# Sequence edits to a nanobody against a desulfoferrodoxin-domain protein

The target was a desulfoferrodoxin ferrous iron-binding domain-containing protein, and the binder was a nanobody. Residues are numbered sequentially along each chain as shown.

Target sequence: MVTKTKQTIEACTEDIFCGVNMVEDPKQATDLEKKHLPIITAPKKVKKGECFEVTVEVGKLLKHPNEPGHFIQFIELYAGDTYLARMDFTAKTTCPVMKACVSLDHAHGKLRTFERCNLHGTWENDVDIEVIE

Starting nanobody, the first template: EVQLVESGGGLVQAGGSLRLSCAASGFTIRGSWATWYRQAPGKEREWVAAIDPDGTTYYADSVKGRFTISRDNSKNTVYLQMNSLKPEDTAVYYCNVFKLDGGGVTEDYWGQGTQVTVSS

Predicted complex (target, then binder):
Amino acid sequence: MVTKTKQTIEACTEDIFCGVNMVEDPKQATDLEKKHLPIITAPKKVKKGECFEVTVEVGKLLKHPNEPGHFIQFIELYAGDTYLARMDFTAKTTCPVMKACVSLDHAHGKLRTFERCNLHGTWENDVDIEVIE
Amino acid sequence: EVQLVESGGGLVQAGGSLRLSCAASGFTIRGSWATWYRQAPGKEREWVAAIDPDGTTYYADSVKGRFTISRDNSKNTVYLQMNSLKPEDTAVYYCNVFKLDGGGVTEDYWGQGTQVTVSS
């Protein structure tokens, strides 16, 4: 289990993604955190150069509103610091789920995701991923 | 060998009740998140209710006060008690059970669905 510590602005000056909301422990998350945590589904190990699917879903733990005044605006996906994909959503019309076919030729250590709620800011999550020959 | 099997669906008159079961085999539901979804013909799959590893329950506004999700770890089964059923509750009901490791899903299983039809 990976435990993440919430950061203050002063404590996170070395992280280029400083100030983004995160959930320390999904099992003890608040309702707000459960609604916003972007959940990553991906293989733990992938073969270099082969495509694999990554799914990122907001509202998997607890449903997030999807109305013009309150919705998930986008999901972004990174391998380490390398940008992979982004999906923008339209309130009511699109559900906050992104699926991307990804191929990695370098070890990055982590898949990282960010999502933006128009009322509650930007939220991040990550999982470990291993690239094998 | 991993299976989730939904049962308990059927035809019922409006105002009636049904209890759905989602029985797991080949893995243990203890410590899992469980969610019921439903899908009516021609519509998108709709999140209905969830229960977290600690037993805290959550409901869509459309079913609050009428539906109750529960889990019995000794029977390796998730339930959805549906009371005061309405014609708009007509759908195929699906059970999803998953586990988290850090920020990612490690086990994610779906049942085949059970039909619920509510006649007026």
């Amino acid at each position: 289990m990976v435990t993440k510590t919430k950061q203050t602005i002063e404590a996170c000056t070395e992280d280029i993604f400083c100030g983004v909301n995160m959930v320390e422990d999904p099992k003890q998350a608040t309702d707000l955190e459960k609604k916003h945590l972007p959940i990553i589904t991906a293989p733990k190990k992938v073969k270099k150069g082969e495509c694999f699917e990554v799914t990122v879903e907001v509202g998997k733990l607890l449903k997030h509103p999807n109305e013009p005044g309150h919705f998930i605006q986008f999901i972004e996906l990174y391998a380490g610091d390398t940008y992979l994909a982004r999906m923008d959503f339209t309130a009511k019309t699109t559900c906050p789920v992104m699926k991307a076919c990804v191929s990695l030729d370098h070890a990055h250590g982590k898949l990282r995701t960010f999502e933006r709620c128009n009322l509650h800011g930007t939220w991040e999550n990550d999982v470990d991923i291993e690239v094998i020959e | 060998e991993v299976q989730l099997v939904e049962s308990g669906g059927g035809l019922v008159q409006a105002g009636g009740s049904l209890r759905l079961s989602c029985a797991a085999s080949g893995f243990t539901i203890r410590g899992s998140w469980a969610t019921w979804y439903r899908q009516a013909p021609g519509k998108e799959r709709e999140w209905v209710a969830a229960i977290d590893p600690d037993g805290t329950t959550y409901y869509a506004d459309s079913v609050k006060g009428r539906f109750t999700i529960s889990r019995d770890n000794s029977k390796n089964t998730v339930y959805l008690q549906m009371n005061s059923l309405k014609p708009e509750d007509t759908a195929v009901y699906y059970c999803n059970v998953f586990k988290l490791d850090g920020g990612g899903v490690t086990e994610d299983y779906w049942g085949q669905g059970t039909q619920v039809t509510v006649s007026s």

No binding measurement stands behind the structures or outcomes below; all of them were computed.

## Round 1: tyrosine in place of Phe98

Per the model, binding after putting tyrosine in place of Phe98, relative to the template, moved neither up nor down. Phe98 sat in CDR3, against Lys60 and Leu61 of the target, and Tyr98 kept both contacts. The two side chains share an aromatic ring, which probably explains why the added hydroxyl made so little difference. The template stayed as it was.

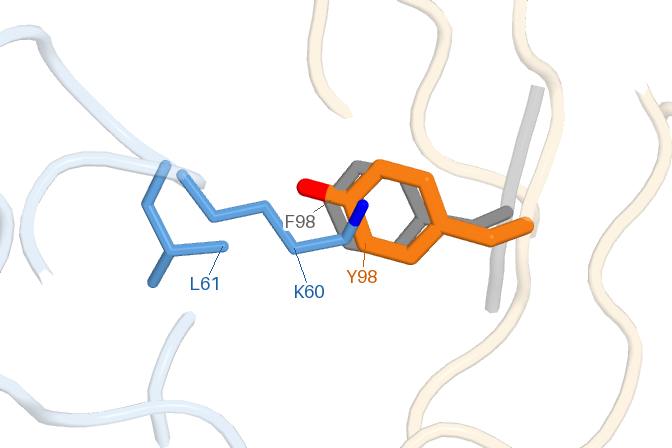
Close-up of tyrosine in place of Phe98, with the old side chain in gray, the new one in orange and target residues Lys60 and Leu61 in blue. Dashes in these pictures mark polar contacts in a single prediction; only those that persist from model to model count as bonds in the text.

## Round 2: arginine in place of Asn96, phenylalanine in place of Leu100

Predicted outcome of arginine in place of Asn96 with phenylalanine in place of Leu100: strongly destabilized the complex with the target. Both positions are in CDR3. Asn96 had made only slight contact with the target's Lys60, whereas Leu100 was buried against Pro26, Ile39 and Leu61. The model could not place either new side chain reliably. Arginine near a lysine risks charge repulsion, and phenylalanine is bulkier than leucine, but the pair was tested together and the blame cannot be divided. The template was kept.

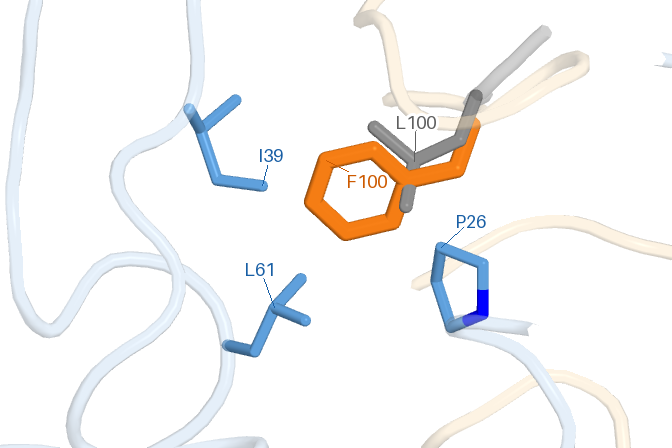
Close-up of phenylalanine in place of Leu100, laid onto the earlier design's pose, with target residues Pro26, Ile39 and Leu61.

## Round 3: asparagine in place of Asp108

Predicted flag on asparagine in place of Asp108: affinity loss, plain but not extreme. Asp108, near the end of CDR3, had formed a salt bridge with the target's Lys60. Asparagine is almost the same size but carries no charge, so the likeliest reason is the loss of that ionic partner. The new contacts were not resolved with confidence. The edit was dropped.

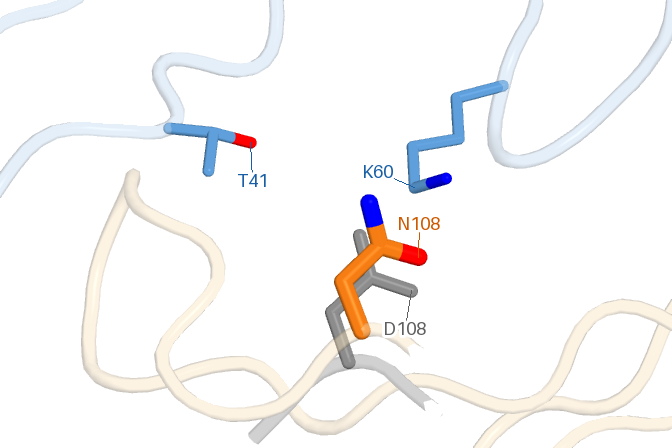
Close-up of asparagine in place of Asp108, with target residues Thr41 and Lys60.

## Round 4: arginine in place of Asp101, proline in place of Gly103

Introduce arginine in place of Asp101 and proline in place of Gly103, and what the model returned was a steep decline in binding. In CDR3 of the template, Asp101 paired with the target's Lys44 through a salt bridge, and the backbone of Gly103 hydrogen-bonded to Asn125. Arginine reverses the charge facing Lys44, while proline has no backbone NH and is far more rigid than glycine. Either change could plausibly have done harm; the round does not show which did. The template was unchanged.

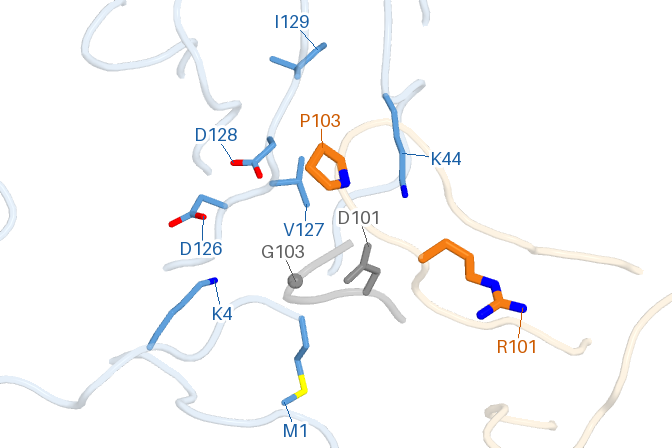
Close-up of proline in place of Gly103 and arginine in place of Asp101, laid onto the earlier design's pose, with target residues Met1, Lys4, Lys44, Asp126, Val127, Asp128 and Ile129.

## Round 5: arginine in place of Leu100

Per the model, binding after putting arginine in place of Leu100, relative to the template, moved sharply downward. This was a single edit, so the result belongs to position 100 alone. Leu100 had nestled among Pro26, Ile39 and Leu61, a mostly greasy patch of the target. A long, charged side chain is probably costly to bury there. The template still held leucine afterwards.

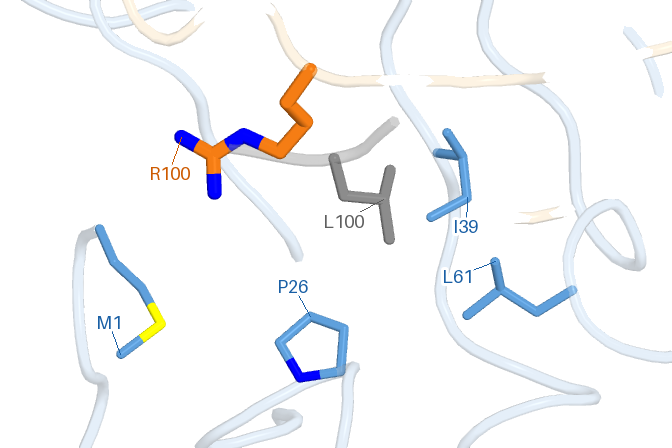
Close-up of arginine in place of Leu100, laid onto the earlier design's pose, with target residues Met1, Pro26, Ile39 and Leu61.

## Round 6: leucine in place of Phe98, arginine in place of Gly104

Predicted outcome of leucine in place of Phe98 with arginine in place of Gly104: heavily destabilized the complex with the target. Phe98 had covered Lys60 and Leu61; Gly104, also in CDR3, had only grazed the target's Ile40 and Val127. Leucine gives up the aromatic ring, and arginine puts a large side chain where there had been none. Both are possible causes, and this pairing could not separate them. Neither edit was carried forward.

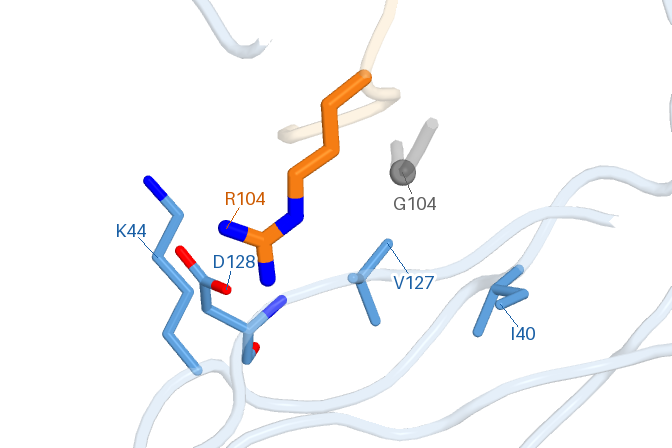
Close-up of arginine in place of Gly104, laid onto the earlier design's pose, with target residues Ile40, Lys44, Val127 and Asp128.

## Round 7: isoleucine in place of Phe98, glutamate in place of Asp108

Predicted flag on isoleucine in place of Phe98 with glutamate in place of Asp108: a plain affinity loss. Both template residues worked on the target's Lys60, Phe98 by packing and Asp108 by a salt bridge. Glutamate keeps the negative charge on a longer side chain, while isoleucine removes the ring. The lost ring may have mattered, but the joint test leaves that open. The template was retained.

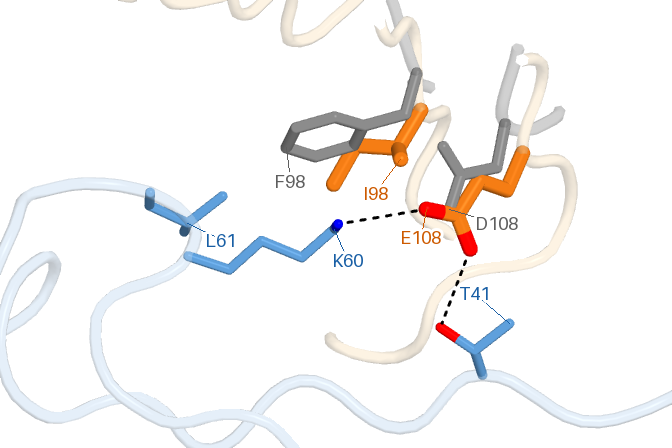
Close-up of isoleucine in place of Phe98 and glutamate in place of Asp108, with target residues Thr41, Lys60 and Leu61.

## Round 8: aspartate in place of Tyr58

Introduce aspartate in place of Tyr58 and what the model gave was an improvement in binding. Tyr58, in CDR2, had hydrogen-bonded to the target's Lys34 and packed on Leu62. Asp58 kept the Leu62 contact and formed a salt bridge with Lys34, which probably favored the edit, even though the target's Asp31, of like charge, lay close by.

Other contacts shifted too. Asp52 lost its own salt bridge with Lys34, Trp33 moved from Lys34 to Pro26 and Lys27, Leu100 let go of Leu61, and Gly103 gained a backbone pairing with Ile40. Asp58 became part of the template.

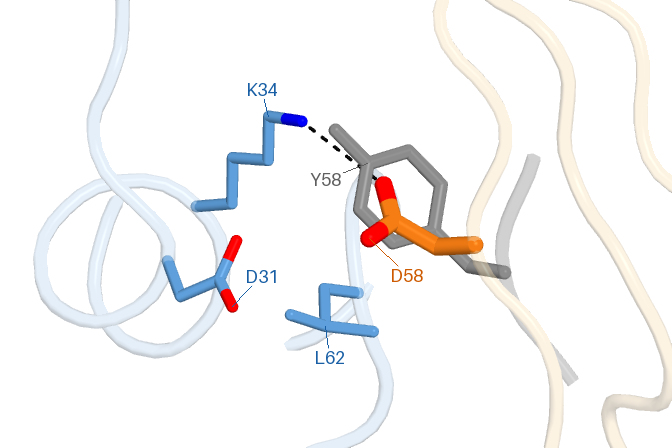
Close-up of aspartate in place of Tyr58, with target residues Asp31, Lys34 and Leu62.

## Round 9: threonine in place of Phe98

Per the model, binding after putting threonine in place of Phe98, relative to the new template, moved far downward. Phe98 still lay over the target's Lys60 and Leu61. Threonine is smaller, more polar and not aromatic, so it probably could not cover the same surface. Phe98 stayed.

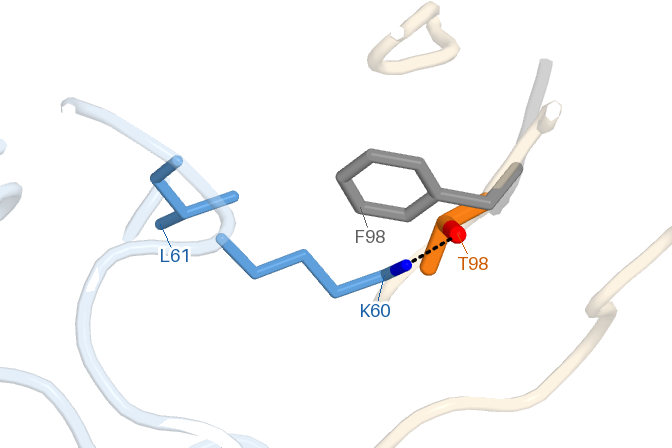
Close-up of threonine in place of Phe98, with target residues Lys60 and Leu61.

## Round 10: arginine in place of Pro53, alanine in place of Phe98

Predicted outcome of arginine in place of Pro53 with alanine in place of Phe98: severely destabilized the complex with the target. Pro53, in CDR2, had made a light contact with the target's Lys27, so arginine brought like charge towards it. Alanine, meanwhile, removed nearly all of the side chain that had rested on Lys60 and Leu61. Either could have contributed, and the shares are unknown. The template did not change.

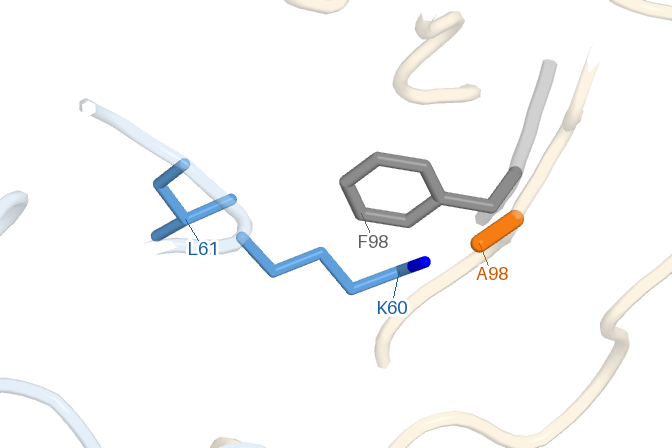
Close-up of alanine in place of Phe98, with target residues Lys60 and Leu61.

## Round 11: threonine in place of Phe98, tyrosine in place of Val105

Predicted flag on threonine in place of Phe98 with tyrosine in place of Val105: a large affinity loss. Threonine alone had already fared as badly in round 9, so this result says little about tyrosine. Val105, in CDR3, had paired backbone to backbone with the target's Ile40 and packed on Thr41; whether the bulkier tyrosine upset that remains unclear. Both edits were set aside.

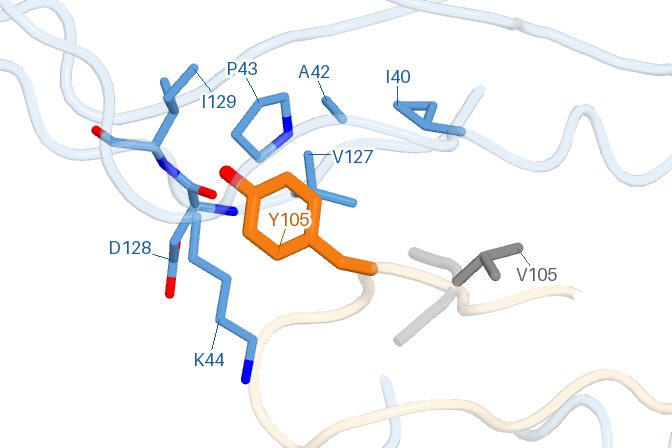
Close-up of tyrosine in place of Val105, laid onto the earlier design's pose, with target residues Ile40, Ala42, Pro43, Lys44, Val127, Asp128 and Ile129.

## Round 12: leucine in place of Phe98

Introduce leucine in place of Phe98 and what the model showed was a large decline in binding. Here the change stood alone, without the arginine of round 6. Leucine is hydrophobic, as phenylalanine is, but has no ring. That suggests greasiness by itself was not enough against the target's Lys60 and Leu61. Phe98 remained in the template.

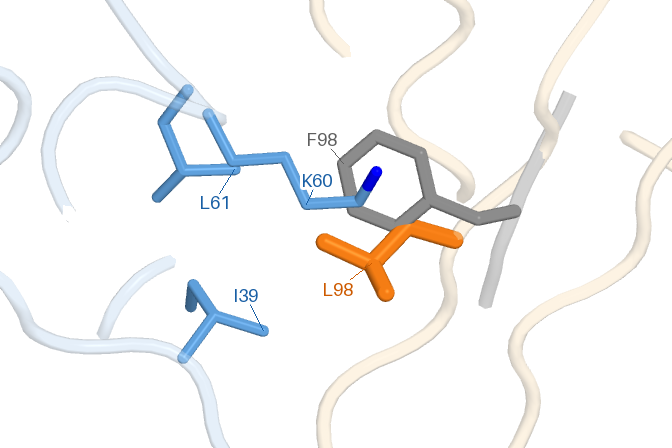
Close-up of leucine in place of Phe98, with target residues Ile39, Lys60 and Leu61.

## Round 13: serine in place of Gly103

Per the model, binding after putting serine in place of Gly103, relative to the template, moved neither up nor down. Ser103 kept the backbone hydrogen bond to the target's Asn125 and added one from its side chain to the same residue. Against that, the backbone pairing with Ile40 disappeared, and Leu100 lost its contact with Ile39. These gains and losses may have cancelled out. Glycine was kept.

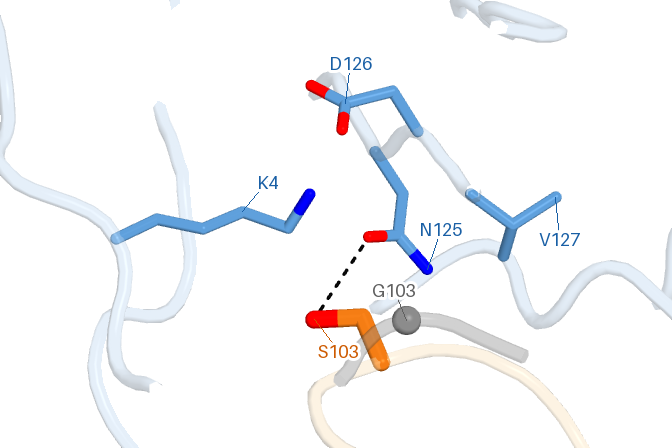
Close-up of serine in place of Gly103, with target residues Lys4, Asn125, Asp126 and Val127.

## Round 14: arginine in place of Val105

Predicted outcome of arginine in place of Val105: greatly destabilized the complex with the target. Val105 had packed on the target's Thr41 while its backbone paired with Ile40. Arginine is much larger and charged, and probably did not suit a spot filled by a compact hydrophobic side chain. Val105 stayed in place.

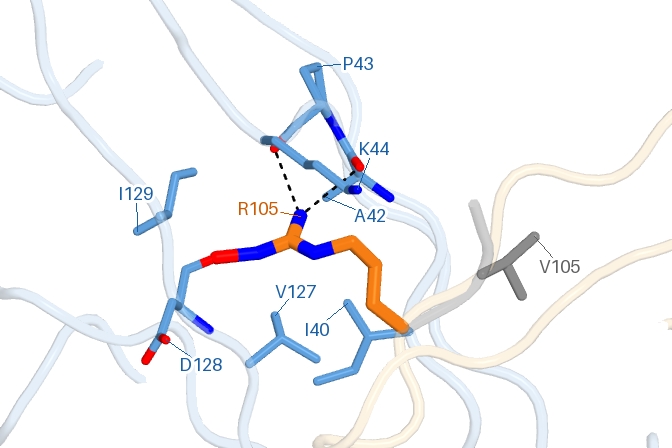
Close-up of arginine in place of Val105, with target residues Ile40, Ala42, Pro43, Lys44, Val127, Asp128 and Ile129.

## Round 15: glutamate in place of Asp54, isoleucine in place of Val105

Predicted flag on glutamate in place of Asp54 with isoleucine in place of Val105: affinity gain. Ile105 kept the backbone pairing with the target's Ile40 and now packed on Ile39 and Lys60. Glu54, in CDR2, touched Lys27 only lightly, much as Asp54 had, and Asn96 gained a hydrogen bond to Lys60. The slightly larger hydrophobic side chain at 105 may have helped, but the edits were not tested apart. Both entered the template.

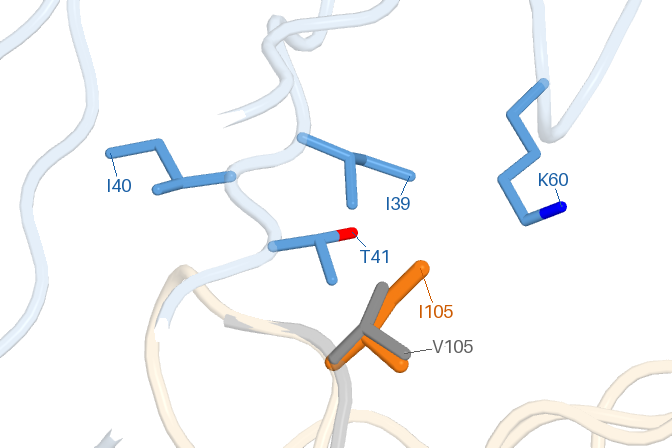
Close-up of isoleucine in place of Val105, with target residues Ile39, Ile40, Thr41 and Lys60.

## Round 16: asparagine in place of Asp52

Introduce asparagine in place of Asp52 and what the model predicted was an improvement in binding. Since round 8, Asp52 had made only faint contact with the target's Lys27 and Lys34. The side chain of Asn52 instead hydrogen-bonded to the backbone of Lys27, a likely reason for the gain. With Asp58 already bridging Lys34, a charge at 52 may have been dispensable. Asn52 joined the template.

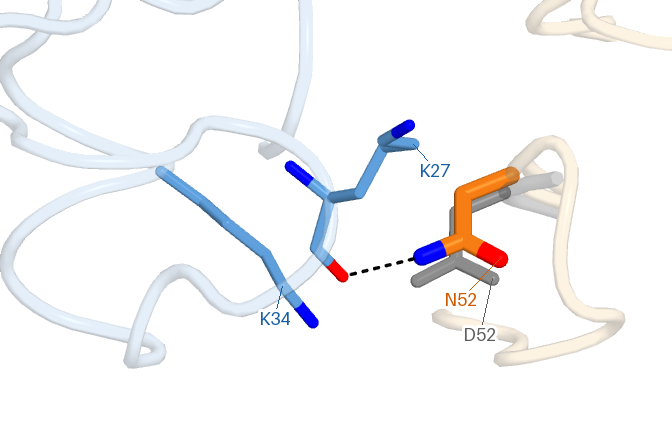
Close-up of asparagine in place of Asp52, with target residues Lys27 and Lys34.

## The final design

The best design overall was the round 16 template, carrying Asn52, Glu54, Asp58 and Ile105. It was predicted to bind far better than the starting nanobody, with a confidently modelled interface.

Final nanobody: EVQLVESGGGLVQAGGSLRLSCAASGFTIRGSWATWYRQAPGKEREWVAAINPEGTTDYADSVKGRFTISRDNSKNTVYLQMNSLKPEDTAVYYCNVFKLDGGGITEDYWGQGTQVTVSS

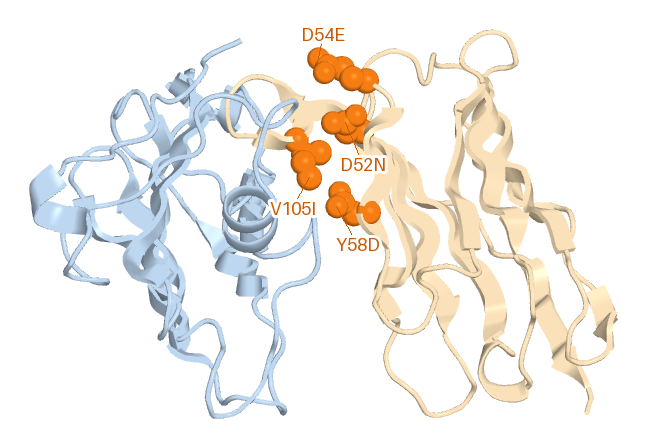
The whole final complex, with the target in pale blue, the binder in pale orange and the side chains that differ from the start as orange spheres.

## What this target wants from a binder

The predictions favor an aromatic side chain at 98, over the target's Lys60 and Leu61. Phenylalanine and tyrosine ranked alike, while leucine and threonine each failed alone; isoleucine and alanine also lost, though only in company.

Position 100 favors leucine against Pro26 and Ile39, and arginine should be avoided there. Position 105 favors a compact, branched hydrophobic residue: arginine failed alone, and isoleucine came with a gain shared with Glu54.

The target's lysines reward well-placed acids: Asp58 for Lys34 and Asp108 for Lys60, where removing the charge was costly. Asp101 faces Lys44 and is worth keeping, though its reversal was tested only alongside proline at 103. Not every acid is needed, since asparagine served better at 52, near the backbone of Lys27. At 103, glycine and serine were equally acceptable, while proline remains suspect but unproven.